Researcher: The surface in question is on MLP-like protein 328 from Arabidopsis thaliana, where a nanobody covers several strands and the helices and loops beside them.

The target sequence is MATSGTYVTEVPLKGSAEKHYKRWRSENHLFPDAIGHHIQGVTIHDGEWDSHGAIKIWNYTCDGKPEVFKERREIDDENMAVTFRGLEGHVMEQLKVYDVIFQFIQKSPDDIICKITMIWEKQNDDMPEPSNYMKFVKSLAADMDDHVLKA

The starting nanobody is QWQLVESGGGLVQAGGSLRLSCTASGFTVSEYNSGWYRQTAGNEREWVAFITDEDEINYADSVKGRFTISRDNAKNTVYLQMNSLKPEDTAVYYCATIFKEPPPYGVYWGQGTPVTVSS

Here is the predicted structure of the unmutated complex.
Amino acid sequence: MATSGTYVTEVPLKGSAEKHYKRWRSENHLFPDAIGHHIQGVTIHDGEWDSHGAIKIWNYTCDGKPEVFKERREIDDENMAVTFRGLEGHVMEQLKVYDVIFQFIQKSPDDIICKITMIWEKQNDDMPEPSNYMKFVKSLAADMDDHVLKA
Amino acid sequence: QWQLVESGGGLVQAGGSLRLSCTASGFTVSEYNSGWYRQTAGNEREWVAFITDEDEINYADSVKGRFTISRDNAKNTVYLQMNSLKPEDTAVYYCATIFKEPPPYGVYWGQGTPVTVSS
Repeated sequence: MATSGTYVTEVPLKGSAEKHYKRWRSENHLFPDAIGHHIQGVTIHDGEWDSHGAIKIWNYTCDGKPEVFKERREIDDENMAVTFRGLEGHVMEQLKVYDVIFQFIQKSPDDIICKITMIWEKQNDDMPEPSNYMKFVKSLAADMDDHVLKA
Repeated sequence: QWQLVESGGGLVQAGGSLRLSCTASGFTVSEYNSGWYRQTAGNEREWVAFITDEDEINYADSVKGRFTISRDNAKNTVYLQMNSLKPEDTAVYYCATIFKEPPPYGVYWGQGTPVTVSS
């Protein structure tokens, strides 16, 4: 069993890569209203909503279980990518490295993909691989799609 | 020592109302995030309502405008007022307290209170 790894997946979305990127980069305060069954709250611990290096706290439900996650984000406007670097939370009880990169790529005028890269390392060999968290973040991107189109 | 006890469930006709209570003992509920979840047979628990230790409140789309979460700190109790109930609201309702930083992280669940909404 691998003790560390990288998962990569692509989620097809509609519309503008720039608008999707802006939602994930700068507008996380809109997540509870848009996809509240997944994300019940997002708060700023340090910085601003749109700041590189900001620290945010996420309250979410994954596999029917409420969890808390604290991350520092890194913003890459050139590539329309935002990285959530795991600092603390329920997931960090299982993983000592948990970094998730969301990159938005325009494929045609109305078709984009969200490329999700998850870099992880287990706290120890007894911990499960984080495949459920990859499924979870895929569902966030997919379910946010309609709400970005309507904005 | 730490406990969450739900009450207030029962049988009600569509369009009716119920008020669920979740009383904490052994800890101060207002210091943590609290939520209501519900579960039907064969499915995962689904989130219903959430209130933070700073009184930020959110609801699932399926219950917005019909359900209200609140907290009475003097009684150490979280409530869920459920109005305009529909048959699809039938479930076992669970109260949760979500521990956040510092580690260890955890969730305390009540034992659940069943709600049946007849058509």

Numbering runs sequentially along each chain, with no antibody scheme. How do the two meet?

Modeller: Every structure and outcome here is computed, and none is measured in a laboratory. The binder's Y37, I98, V107 and W109 gather around target P66, while its W47, F50 and N58 meet target Q40. Binder N33 hydrogen-bonds to target N59, and Y105 in CDR3 lies against target E88, G89, H90 and E93. Each trial is compared with the parent, the best design so far.

Researcher: What does E101L in CDR3 do?

Modeller: It is predicted to bind worse. The glutamate forms a salt bridge with target K70, although it also sits near the like-charged E88. Leucine cannot pair with a charge, but this variant has no reliable placement, so the cause is uncertain.

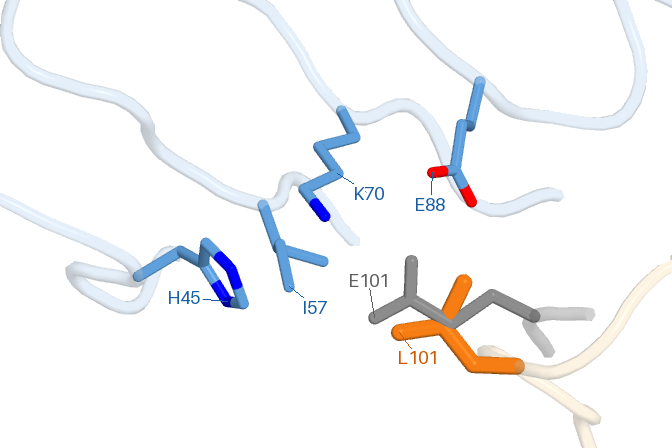
E101L, with the old side chain in gray, the new one in orange, and target H45, I57, K70 and E88 in blue. Dashes in these pictures mark polar contacts in a single prediction; a bond that most other predictions lack is treated as absent in the text.

Researcher: And F99M, in the same loop?

Modeller: The modelled interaction gets weaker. Phenylalanine only grazes target H90, and methionine only grazes N59 and V68. Neighbouring CDR3 residues gain contacts, but the hydrogen bonds to target N59 and Q40 and the salt bridge to D33 disappear. The ring may help set how the whole binder sits.

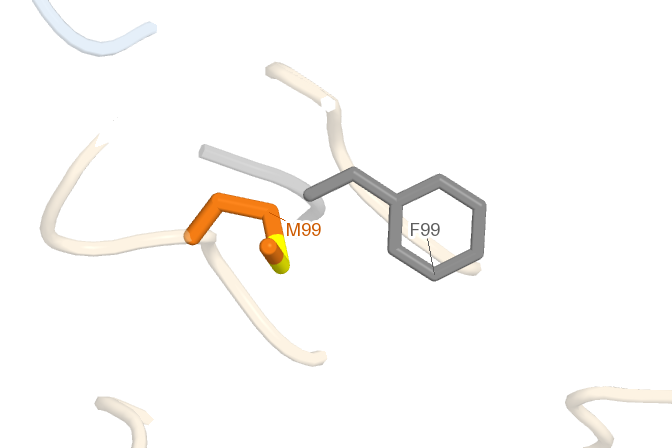
F99M, with no target residue near enough to draw.

Researcher: How does P104Y fare, further along CDR3?

Modeller: It is predicted to bind slightly more weakly. Proline brushes target E93, whereas tyrosine finds no lasting partner. Some packing appears elsewhere, but the hydrogen bonds to target N59 and Q40 are again lost, which may outweigh it.

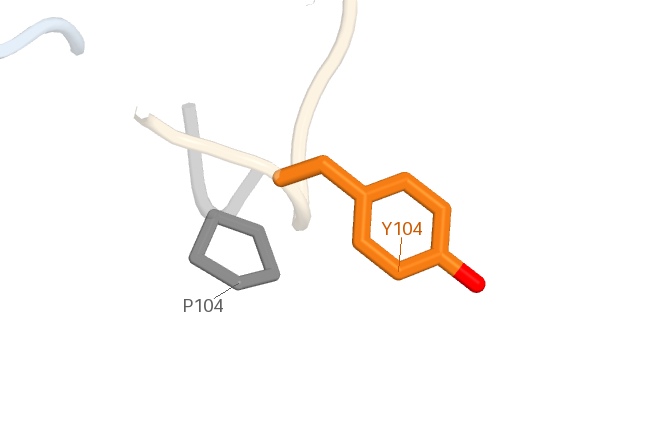
P104Y, with the old binder laid onto the new pose and no target residue close enough to show.

Researcher: What about F99Y/P103R/Y105F together?

Modeller: That design is less likely to bind, by the model. In the parent, F99 and P103 hardly reach the target, while Y105 hydrogen-bonds to target E88. Phenylalanine lacks the hydroxyl for that bond, but with three swaps and no dependable pose, none can be singled out.

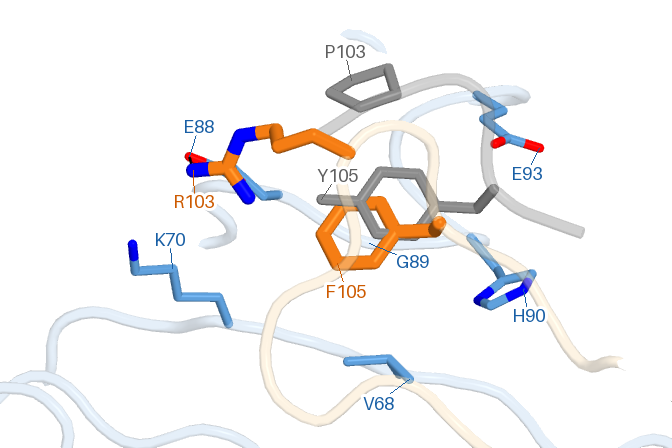
Y105F and P103R, with target V68, K70, E88, G89, H90 and E93.

Researcher: Does D53N in CDR2 change anything?

Modeller: It is predicted to be tolerated, with no real gain, so the parent stays. Neither side chain holds a steady target contact, which may be why removing the charge matters little. Binder W47 loses its packing against target H37.

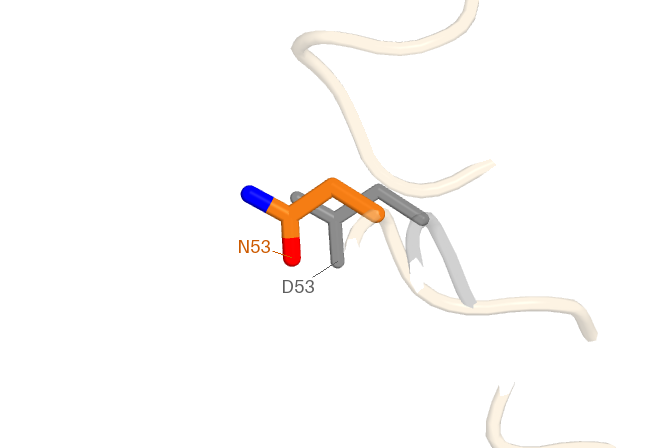
D53N, with no target residue within drawing range.

Researcher: What happens with E101T?

Modeller: Predicted binding is about the same, and the swap is not kept. The salt bridge to target K70 goes, and threonine just skims E88. Binder Y105 also loses its hydrogen bond to E88, while P102 gains packing on target E93. The bridge seems dispensable, so leucine's trouble may lie in its bulk or hydrophobicity among these charges.

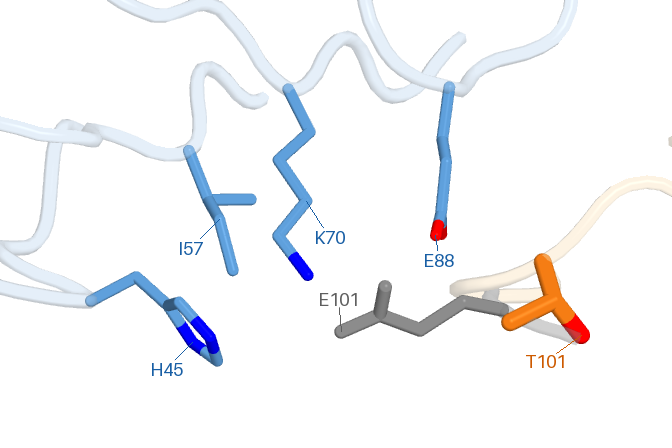
E101T, with target H45, I57, K70 and E88.

Researcher: And I98G, near the start of CDR3?

Modeller: It is predicted to be severely damaging. Isoleucine rests against target P66, and with glycine the binder cannot be placed with confidence. Removing the side chain plausibly leaves a gap in the cluster around that proline and loosens the loop.

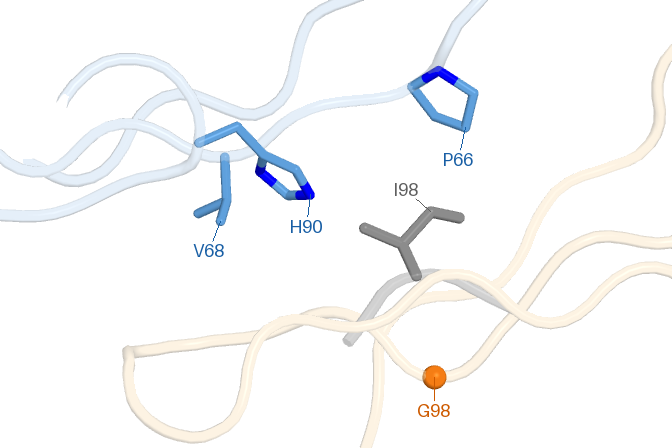
I98G, with target P66, V68 and H90.

Researcher: What comes of F99Y/K100F/G106A?

Modeller: The combination is predicted to bind worse. The parent's K100 lies against target V68, while F99 and G106 lightly touch H90. The variant's pose is too uncertain for contacts to explain the result, and the starting design remains the parent.

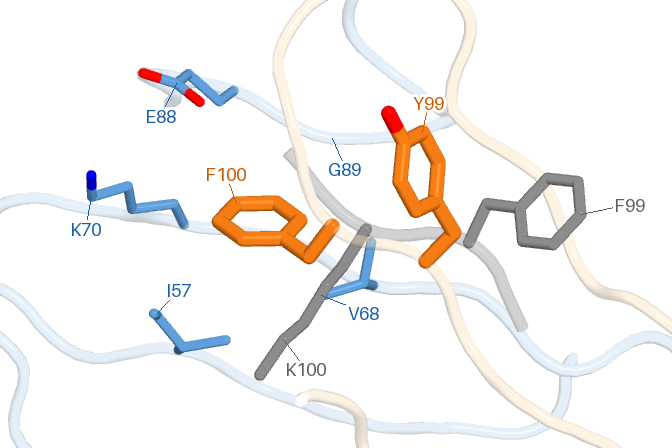
K100F and F99Y, with target I57, V68, K70, E88 and G89.

Researcher: How about T52I/N58R in CDR2?

Modeller: The modelled interaction gets much stronger, and this becomes the parent. Threonine has no stable contact, but isoleucine packs against target N59. Arginine trades asparagine's hydrogen bond to the target's Q40 backbone for packing on P32 and a salt bridge with D33, which binder K64 gives up. A long, positive side chain seems suited to that acidic helix, though the two swaps share the credit.

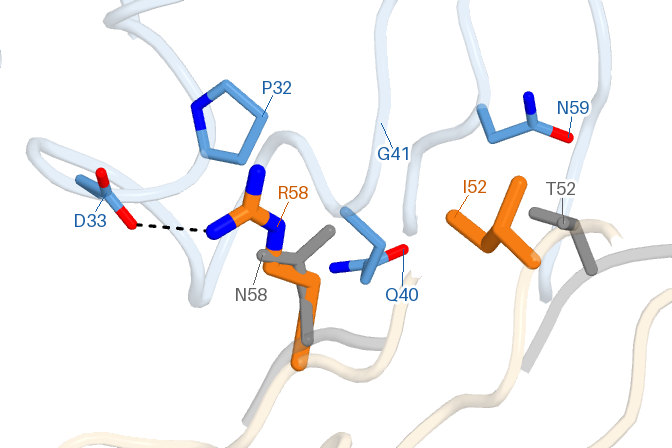
N58R and T52I, with target P32, D33, Q40, G41 and N59.

Researcher: What does D53N/K100F/G106A do on that parent?

Modeller: It is predicted to bind slightly more tightly, and all three swaps carry forward. Lysine here only brushes target I57 and V68, whereas phenylalanine packs against both, plus E88 and G89, plausibly suiting that partly hydrophobic patch. Binder N53 has no steady partner, and A106 grazes target H90. Binder R58 gains a hydrogen bond to the target's Q40 backbone, and the F99 backbone gains one to target H90, although I98 loses some packing.

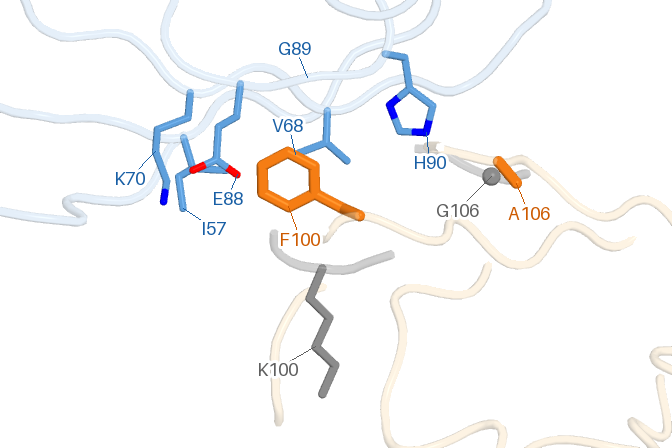
K100F and G106A, with the old binder laid onto the new pose, beside target I57, V68, K70, E88, G89 and H90.

Researcher: And I98T/F100H?

Modeller: The modelled interaction is essentially unchanged, so the parent stays. Threonine replaces packing on target P66 with a hydrogen bond to its backbone and contact with E67. Histidine keeps only target V68 among phenylalanine's partners. New hydrogen bonds, including ones to target P32 and H90, may offset the lost packing.

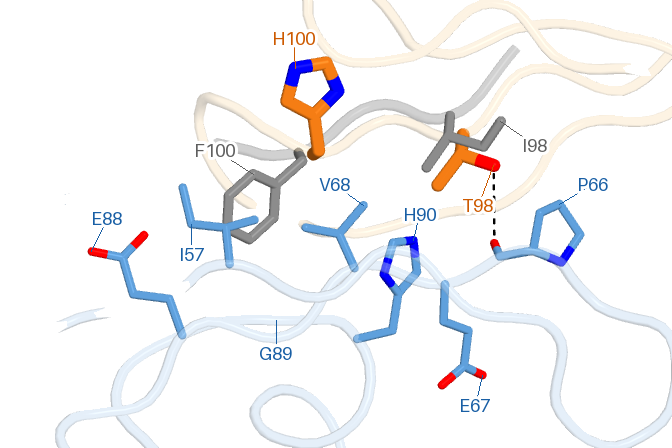
F100H and I98T, with target I57, P66, E67, V68, E88, G89 and H90.

Researcher: What is the effect of P104E?

Modeller: This swap is predicted to be advantageous, and it is kept. Proline's faint touch on target E93 goes, and glutamate makes no lasting contact, so the benefit looks indirect. The loop may settle differently: binder P102 now packs on target E88, the A106 backbone bonds to target H90, and Y105 moves its hydrogen bond from target E88 to the G89 backbone. Since tyrosine does not help here, removing proline is probably not the whole reason.

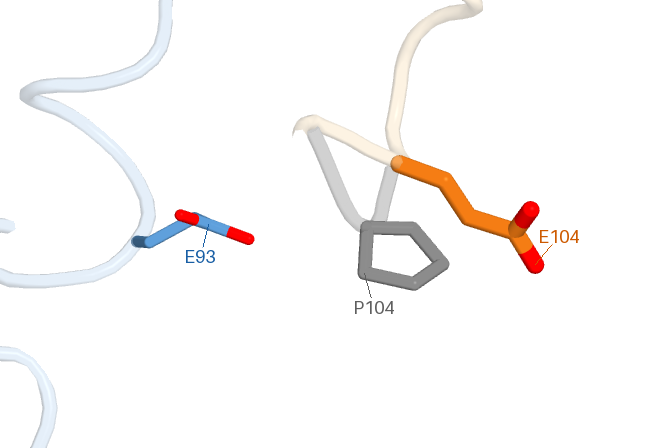
P104E, with target E93.

Researcher: What about N33G/P102K, in CDR1 and CDR3?

Modeller: By the model, that design is far less likely to bind. Glycine loses the hydrogen bond to target N59, lysine loses proline's packing on target E88, and neither finds a replacement. The binder's F99 backbone also lets go of target H90. Both swaps could make their loops more flexible, and their effects cannot be separated.

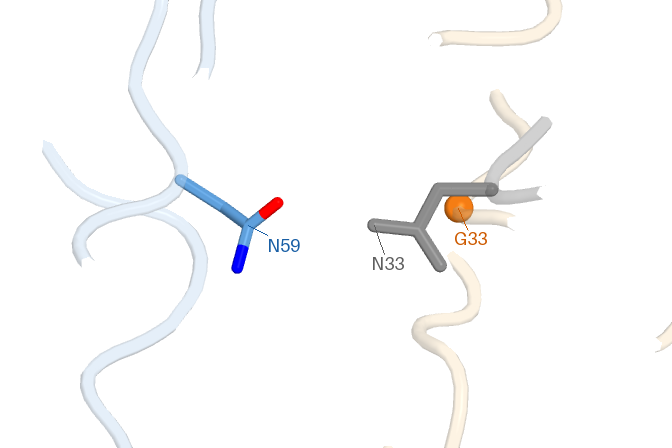
N33G, with target N59.

Researcher: How does F99Y do by itself?

Modeller: It is predicted to bind better and joins the parent. Both residues make the same backbone hydrogen bond to target H90, so the contacts do not explain the gain. This swap also appears in two losing combinations on the starting design, so a group's result need not apply to each member.

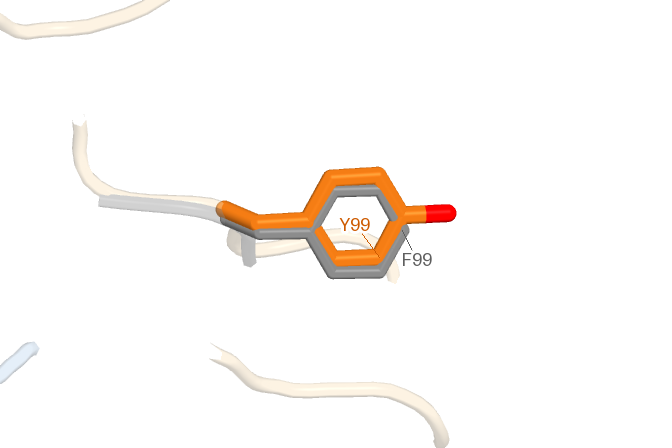
F99Y, with no target residue close enough to appear.

Researcher: And I52E/R58N?

Modeller: The modelled interaction gets far weaker. Isoleucine packs against target Q40 and N59, whereas glutamate merely skims Q40, G41 and T43. Asparagine keeps the bond to the target's Q40 backbone but loses P32 and the D33 salt bridge. Binder Y37 also parts from target T61. That backbone bond alone seems a poor substitute for packing and charge pairing.

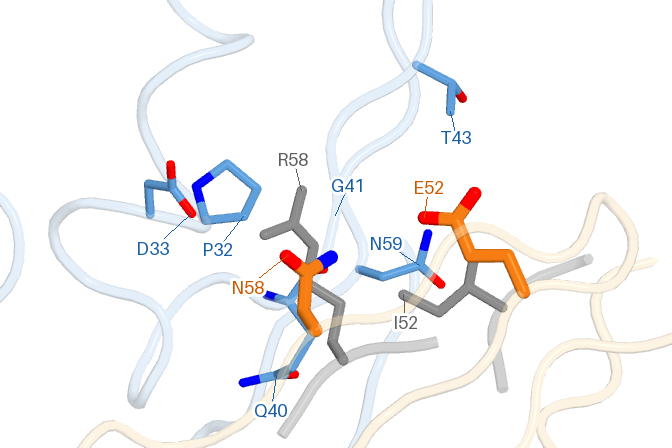
R58N and I52E, with target P32, D33, Q40, G41, T43 and N59.

Researcher: What does R58L/F100Y give?

Modeller: It is predicted to bind much worse. Leucine cannot reproduce arginine's salt bridge to target D33 or its side-chain hydrogen bonding, and tyrosine adds a hydroxyl to a ring lying against target V68 and E88. Losing arginine is a plausible cause, but no trustworthy pose emerges, and either swap could contribute.

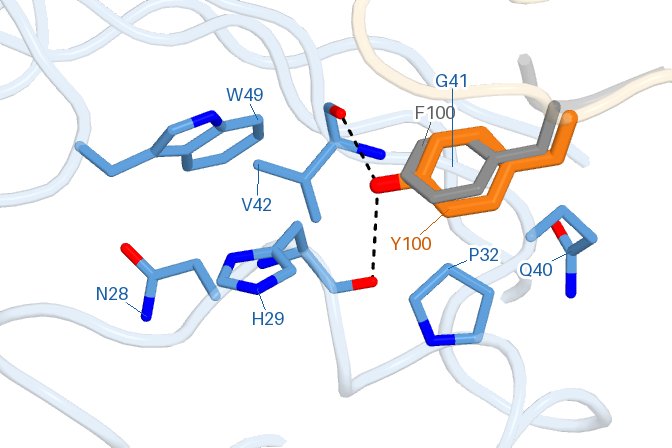
F100Y, with the old binder laid onto the new pose, beside target N28, H29, P32, Q40, G41, V42 and W49.

Researcher: Which design comes out best overall?

Modeller: The one carrying T52I/D53N/N58R/F99Y/K100F/P104E/G106A, which has a confidently modelled interface and is predicted to bind far better than the start.

Its sequence is QWQLVESGGGLVQAGGSLRLSCTASGFTVSEYNSGWYRQTAGNEREWVAFIINEDEIRYADSVKGRFTISRDNAKNTVYLQMNSLKPEDTAVYYCATIYFEPPEYAVYWGQGTPVTVSS

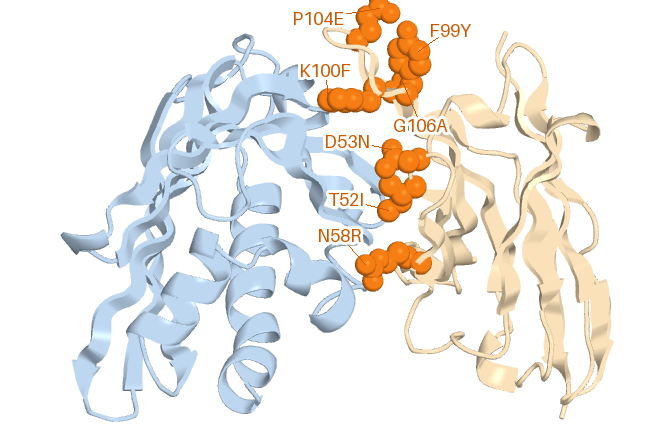
The whole final complex, with the target in pale blue, the binder in pale orange, and side chains that differ from the start as orange spheres.

Researcher: So what does this target want from a binder?

Modeller: In CDR2, the predictions favor hydrophobic I52 against target Q40 and N59, together with positive R58 reaching target D33. They favor keeping the binder's Y37, F50, I98, V107 and W109 around target P66, with hydrogen bonds from N33 and Y37 to target N59 and T61. In CDR3, they favor aromatic F100 and Y105 over the target's V68 and E88 to H90 patch, P102 against target E88, and backbone bonds to target H90. Tyrosine at binder position 99 and glutamate at 104 appear to help indirectly.

Binder position 53 accepts aspartate or asparagine, and 101 accepts glutamate or threonine. The predictions argue against glycine at 98, methionine at 99, leucine at 101 and, mildly, tyrosine at 104. They also strongly disfavor the paired swaps that remove R58, or N33 and P102 together.